The binder covers a patch of the plasmid maintenance system killer protein from Alphaproteobacteria that is assembled from the N-terminal loop, one face of the helix that follows it, and a loop and short strand near the C-terminus. Aromatic and aliphatic side chains mix here with several acidic ones. The binder is a nanobody of 114 residues, and both chains are numbered sequentially, without an antibody numbering scheme.

Target sequence: MREFQSFDRQGWKRLEILDAAMSLADLAGLPSNRLEALKGDRAGQYSVRINQQWRICFEWAASARGPSHVEIVDYH

Starting nanobody: QVQLQESGGGLVQAGGSLRLSCAASGSISSYPLAGWYRQAPGKQREFVAISFGRTLAYAGSVKGRFTISRDNAKNTVYLQMNSLEPEDTAVYYCNVATPDESYWGQGTQVTVSA

Folding the sequences together gives this model.
């Protein structure tokens, strides 16, 4: 199975970080997340890096205690 | 070590719903990641959904229509599929994992007719 098959060690760390975050600032405070505010068709979304190929895209309402509409996206 | 068996597949008309179940032979509470993947004829297996802690994540093509859940007391992972489309036709596989181990079921066929 060669599509997105499973998370490597870096991806597991990213999932743990995302799952534990209580605000967007928690994500921004760790540079390795490579947090980005997305543009164009995905304006209003953010992404964090899983690895060189995959990103996690999501929304975060100003008062929310976690991300919403979470999507795994091929970044290349 | 755990064995997984999917069930709940079948034939359904477009717009319909199905609920897939993935029964584990043992406890799944020690597997932080549970997920669903699918493979259509002639295509590579693709990601559908995962559950990791309180985080649920989906492929873009199913977001808003499919919901993953799990019941650790029943050692079962679920995929609720609503608003099914012919493009959802595939064999669906469940998966549970730790950073070091990954286990897969043998699949259940879902066929969505126009």
């Amino acid at each position: 199975m060669r599509e997105f098959q499973s998370f490597d060690r870096q991806g597991w760390k990213r999932l743990e970080i995302l799952d534990a975050a209580m605000s967007l600032a928690d994500l921004a405070g760790l540079p390795s997340n490579r947090l980005e505010a997305l543009k164009g068709d995905r304006a209003g979304q953010y992404s964090v890096r899983i690895n060189q190929q995959w990103r996690i895209c999501f929304e975060w309402a100003a008062s929310a205690r976690g991300p919403s509409h979470v999507e795994i996206v091929d970044y290349h | 070590q755990v064995q997984l068996q999917e069930s709940g597949g079948g034939l359904v008309q477009a717009g319909g719903s199905l609920r897939l179940s993935c029964a584990a032979s043992g406890s799944i509470s020690s597997y932080p990641l549970a997920g669903w993947y699918r493979q259509a004829p002639g295509k590579q297996r693709e990601f559908v959904a995962i559950s990791f802690g309180r985080t649920l994540a989906y492929a873009g093509s199913v977001k808003g229509r499919f919901t993953i859940s799990r019941d650790n007391a029943k050692n079962t992972v679920y995929l609720q599929m609503n608003s099914l489309e012919p493009e959802d036709t595939a064999v669906y596989y469940c998966n549970v994992a730790t950073p070091d181990e990954s286990y897969w079921g043998q699949g259940t066929q879902v066929t969505v007719s126009a």

In the starting model, the nanobody's CDR1 and CDR3 meet at target W12. CDR2 runs from the helix, where it hydrogen-bonds to target D19, across to target V70 and I72, while framework residues cover the target's N-terminal loop. All structures and binding effects are computed, not measured, and may be mistaken. Each trial mutates the baseline, meaning the best design so far, and is judged against it.

The first trial, F52Y, is likely a wash for predicted binding. This CDR2 residue lies along the helix against target W12, L15, E16 and D19, and tyrosine keeps the same neighbours. Its hydroxyl forms no new hydrogen bond to the target, which may be why it adds nothing. The starting design remains the baseline.

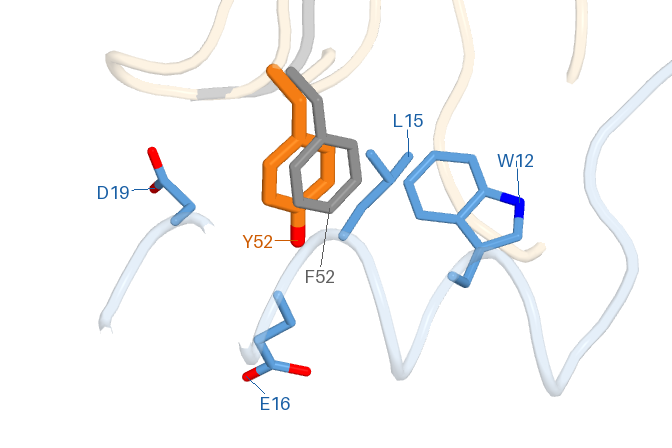
F52Y beside target W12, L15, E16 and D19, with the old side chain in gray, the new one in orange and target residues in blue. Dashes in these pictures mark polar contacts in a single prediction; the description keeps to bonds found in a majority of the models.

If L33V, P99I and D100S are made together, predicted binding goes down. In CDR1, the shorter valine keeps target W12 but no longer reaches F7. In CDR3, I99 retains target W12 and adds R9, which D100 only grazes and S100 leaves altogether. Binder I50 also loses target L15. Thinner hydrophobic packing is a plausible cause, although no single mutation can be blamed, and none is kept.

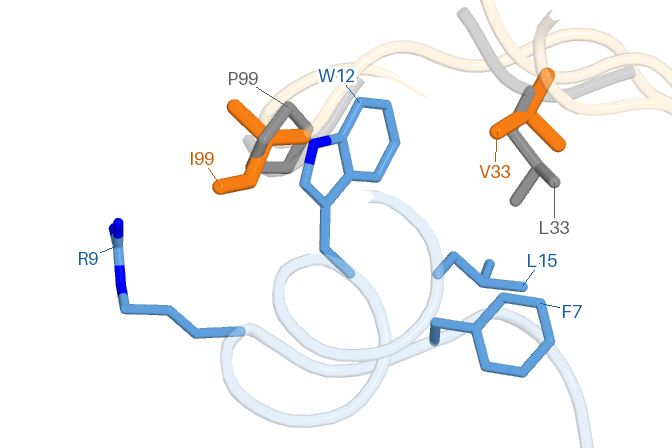
L33V and P99I with target F7, R9, W12 and L15.

The sequence containing T55R, L56M and A97S is predicted to bind far more loosely and is set aside. In the baseline, CDR2 residue T55 hydrogen-bonds to target D19, its neighbour L56 brushes target V70, and A97 in CDR3 rests on target W12. The mutant cannot be placed reliably on the target, so there are no new contacts from which to explain the loss.

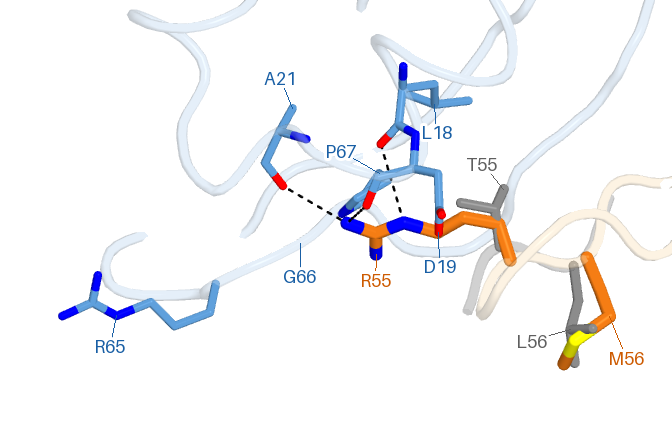
T55R and L56M with target L18, D19, A21, R65, G66 and P67.

Y58R is likely an improvement in modelled binding, and it enters the baseline. This CDR2 position pairs its backbone with that of target V70 and I72, through hydrogen bonds that either residue can supply. Nearby, binder T55 gains contact with target V70 while binder I50 loses target F7. The loop may settle a little differently, but no direct side-chain interaction accounts for the gain.

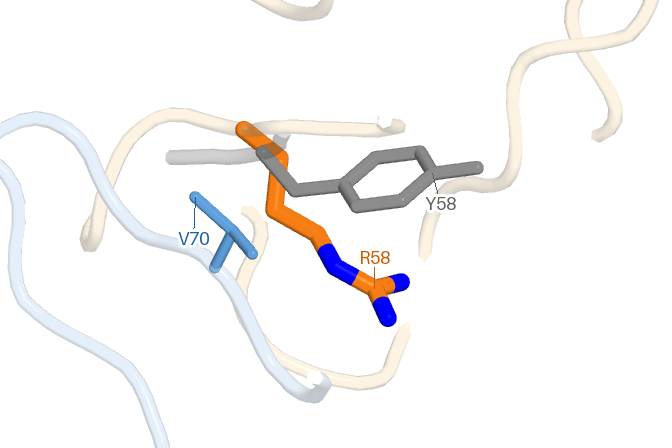
Y58R next to target V70.

If L56S is made in this new baseline, binding is expected to fall, so leucine stays. Both residues make only glancing contact with target V70, yet with serine the adjacent binder T55 stops packing against target D19 and V70. The leucine may therefore act indirectly, by helping to hold CDR2 in shape.

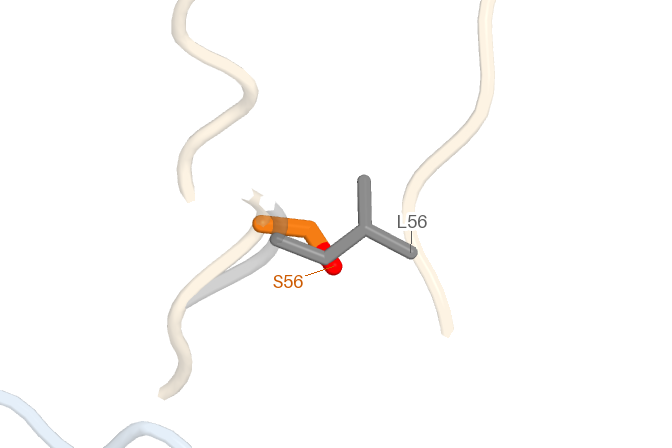
L56S, with no target residue near enough to be drawn.

The sequence containing S30R, T55I and R58Y is predicted to bind about as tightly as the baseline, which is retained. Position 30 in CDR1 has no lasting contact with the target in either form. I55 gives up the threonine's hydrogen bonds to target D19 but spreads its packing from D19 and V70 to L18 and P67. Y58 preserves the backbone pairing, and binder I50 regains target F7. Added nonpolar contact may offset what is lost, though the separate effects are unresolved.

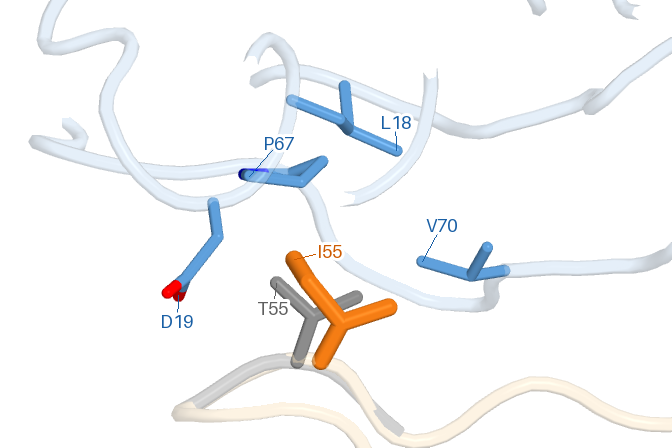
T55I among target L18, D19, P67 and V70.

I50L is likely a gain for predicted binding and is carried forward alongside R58. In CDR2, isoleucine touches target L15 and I72, whereas leucine keeps only L15, and binder R54 also ceases to pack against target D19. These losses do not explain the result. One possibility is that leucine, which branches one carbon farther from the backbone, fits this hydrophobic space with less strain.

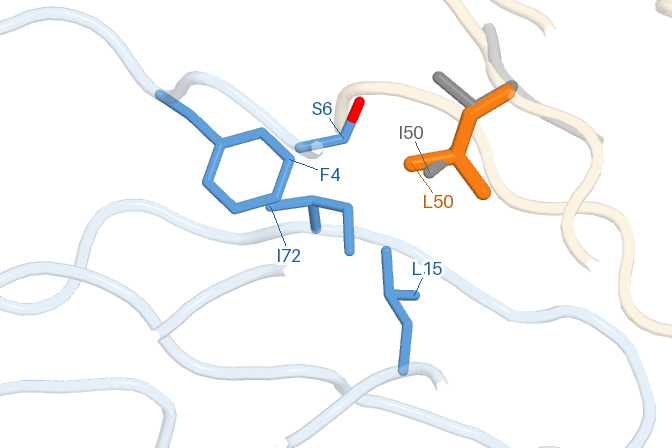
I50L with target F4, S6, L15 and I72.

When L50I, T55I and R58Y are introduced together, computed binding drops, and the baseline stands. I50 reaches target F7 and I72 as well as L15, and I55 again trades hydrogen bonds for packing around target L18, D19, P67 and V70. Y58 keeps its backbone bonds, and binder R54 gains a salt bridge to target D19. The richer contacts thus give no warning of the decline, which may come from undoing both mutations accepted so far.

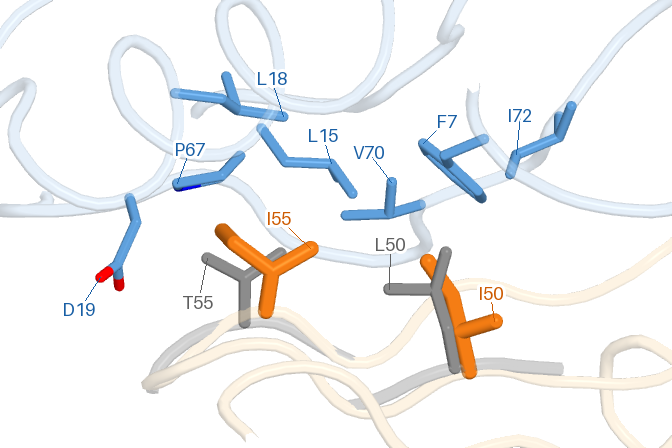
L50I and T55I with target F7, L15, L18, D19, P67, V70 and I72.

The sequence containing R58Y alone is modelled as binding much more loosely, so arginine remains. The backbone hydrogen bonds to target V70 and I72 persist, leaving the contacts silent on the cause. A longer-range attraction between arginine and acidic target residues such as E71 is conceivable. Whatever its origin, the preference for arginine in this background is now isolated from other changes.

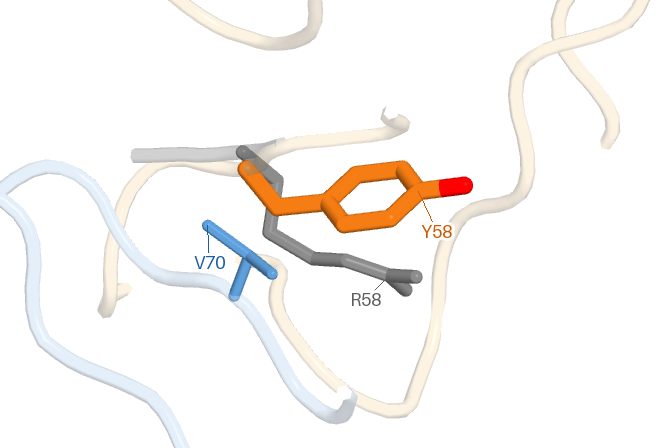
R58Y next to target V70.

The combination of G53Y, R54S and A57F, all in CDR2, is likely a large setback for predicted binding and is discarded. Y53, like the glycine, only skims target D19. S54 can hydrogen-bond to D19 but lacks the arginine's bonds to the target backbone at D19, A21 and R65, and binder T55 loses its backbone bond to D19. F57 extends beyond target V70 and I72 to target L15, L18 and I56. Either the dismantled polar network or crowding by the new ring could be responsible, as could the loss of glycine's flexibility.

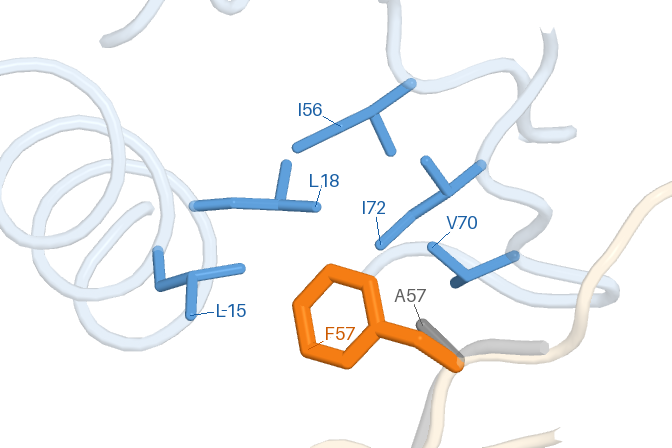
A57F among target L15, L18, I56, V70 and I72.

If F52M is made, predicted binding weakens, and phenylalanine is kept. Methionine still lies against target W12, L15 and E16 but releases D19, against which binder R54 now packs. A flexible, unbranched chain has more freedom to lose on binding and may fit the helix less well than the ring does.

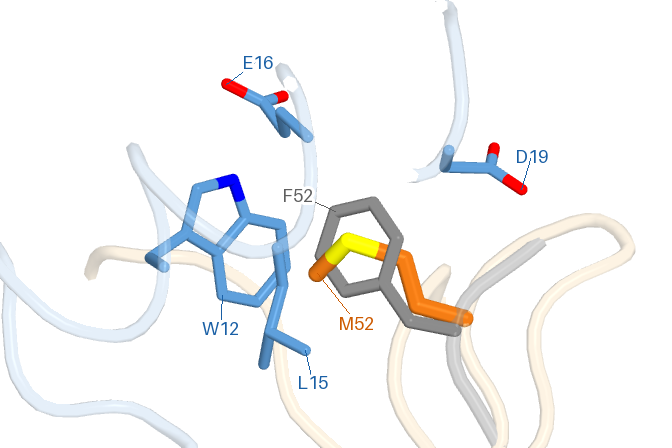
F52M beside target W12, L15, E16 and D19.

The sequence containing A57L is expected to bind far less tightly and is not retained. Leucine keeps the alanine's contacts with target V70 and I72 and adds target L15 and I56, while binder T55 loses its packing on target D19. Extra bulk here probably wedges CDR2 out of position, a reading that also fits the earlier trial containing A57F.

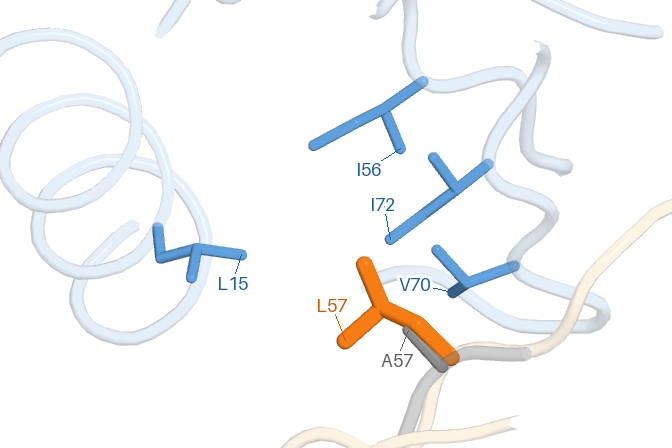
A57L among target L15, I56, V70 and I72.

T55R by itself is likely a severe setback in the model, and the baseline is unchanged. Arginine lies against target D19 and P67 without reproducing the threonine's hydrogen bonds. Binder R54 gains a salt bridge to target D19 but loses the backbone of target A21 and R65, and binder L50 shifts from target L15 to F7. Although a nearby aspartate would seem to invite a positive charge, a second long, basic side chain appears to disturb the first.

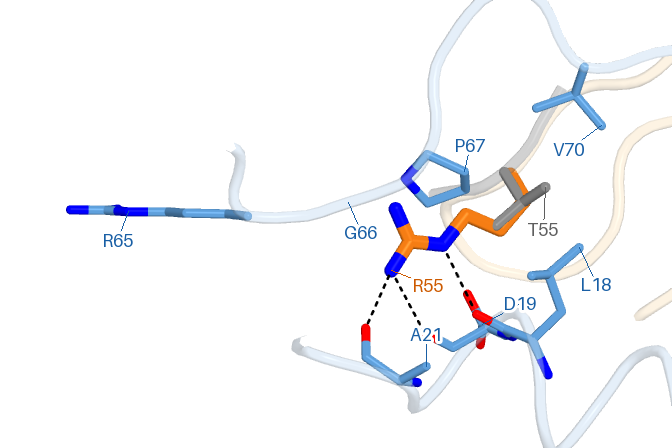
T55R with target L18, D19, A21, R65, G66, P67 and V70.

If F52L, T55I and R58Y are made together, predicted binding goes up, and all three pass into the baseline. L52 withdraws from target L15, E16 and D19 and touches only W12. I55 exchanges hydrogen bonding for packing against target L18, D19 and P67, and Y58 maintains the backbone pairing. Binder L50 gains target F4, while binder R54 adds packing and a salt bridge at target D19 without surrendering its backbone partners. Since R58Y alone is strongly unfavorable in the same background, the benefit presumably comes from F52L, T55I or their interplay with it. The smaller residue at 52 may give the rest of CDR2 room to settle.

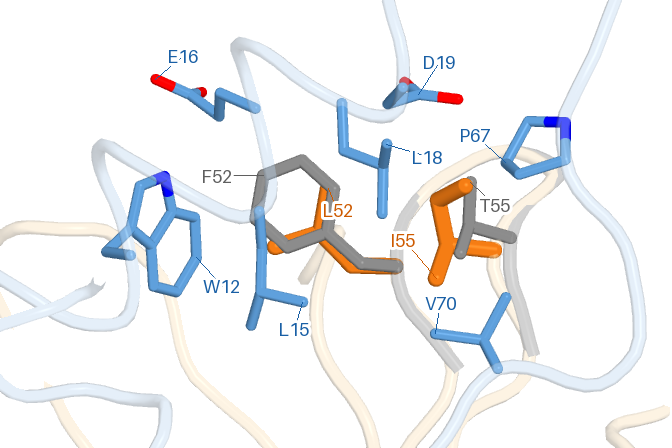
F52L and T55I with target W12, L15, E16, L18, D19, P67 and V70.

The sequence containing A97M is predicted to bind much more weakly, so alanine stays. This CDR3 alanine lies at the very edge of contact with target F7 and W12, and methionine presses against both. Meanwhile binder L33 loses target S6, framework Y37 loses its hydrogen bond to the S6 backbone, and binder L50 loses target F4. The longer side chain seems to lever the target's N-terminal loop away from the nanobody.

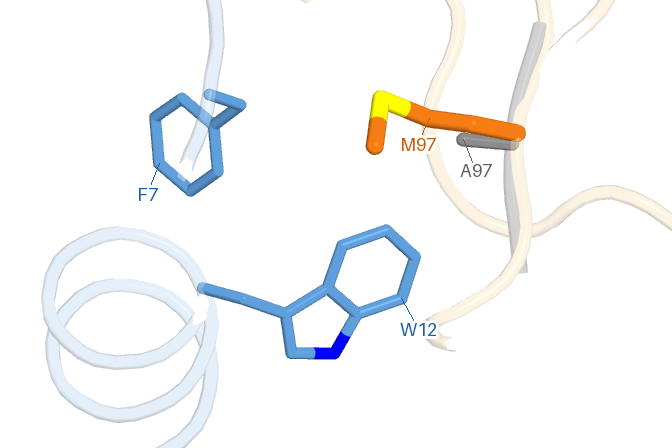
A97M beside target F7 and W12.

A59F is likely a major loss for computed binding and is not adopted. The alanine, at the end of CDR2, lightly brushes target E71 and I72, and phenylalanine manages only a marginal contact with I72. The same interactions of binder L33, Y37 and L50 with target S6 and F4 disappear as with A97M. This suggests that accommodating the ring shifts the interface while offering nothing in return.

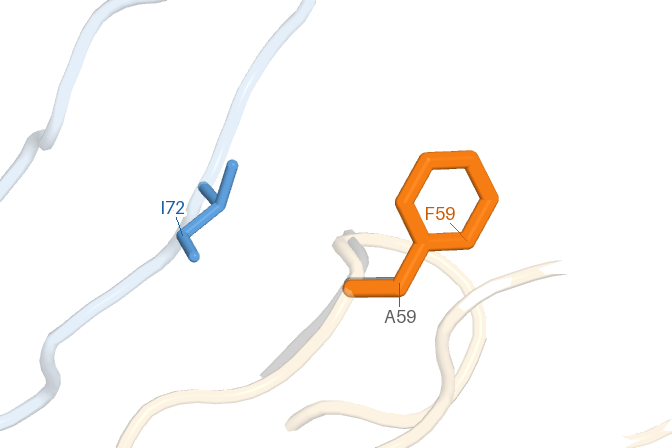
A59F next to target I72.

The best design overall is the one produced by the trial of F52L, T55I and R58Y. It differs from the start by I50L, F52L and T55I, position 58 having returned to tyrosine. It is predicted to bind far better than the starting nanobody, and its interface is modelled with confidence.

Final nanobody: QVQLQESGGGLVQAGGSLRLSCAASGSISSYPLAGWYRQAPGKQREFVALSLGRILAYAGSVKGRFTISRDNAKNTVYLQMNSLEPEDTAVYYCNVATPDESYWGQGTQVTVSA

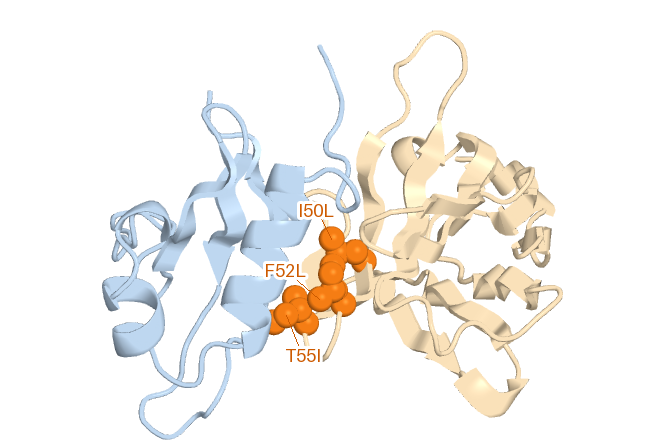
The final complex, with the target in pale blue, the binder in pale orange and the side chains of I50L, F52L and T55I as orange spheres.

Against this target, the predictions favor a CDR2 that combines medium-sized aliphatic side chains with a polar anchor. Binder L50 meets target F4 and L15, L52 meets W12, and I55 meets L18, D19 and P67, with L52 and I55 supported as a combination and not individually. The anchor is binder R54, which pairs with target D19 and hydrogen-bonds to the surrounding target backbone. Position 58 holds target V70 and I72 through its main chain. Arginine is preferred there alongside F52 and T55, while tyrosine serves alongside L52 and I55, where arginine is untested. Around this core, the favored design keeps binder P32, L33 and P99 on target W12, and framework Y37, F47 and W104 on the target's N-terminal loop. Binder R45 and K63 form salt bridges to target E3 and E71, respectively.

The predictions also favor alanine over the bulky residues tried at binder positions 57, 59 and 97, and they argue against arginine at 55, methionine at 52 and serine at 56. A side chain that touches more of this surface is often predicted to bind it less well, particularly when its reach comes at the expense of the contacts around target D19 or along the N-terminal loop.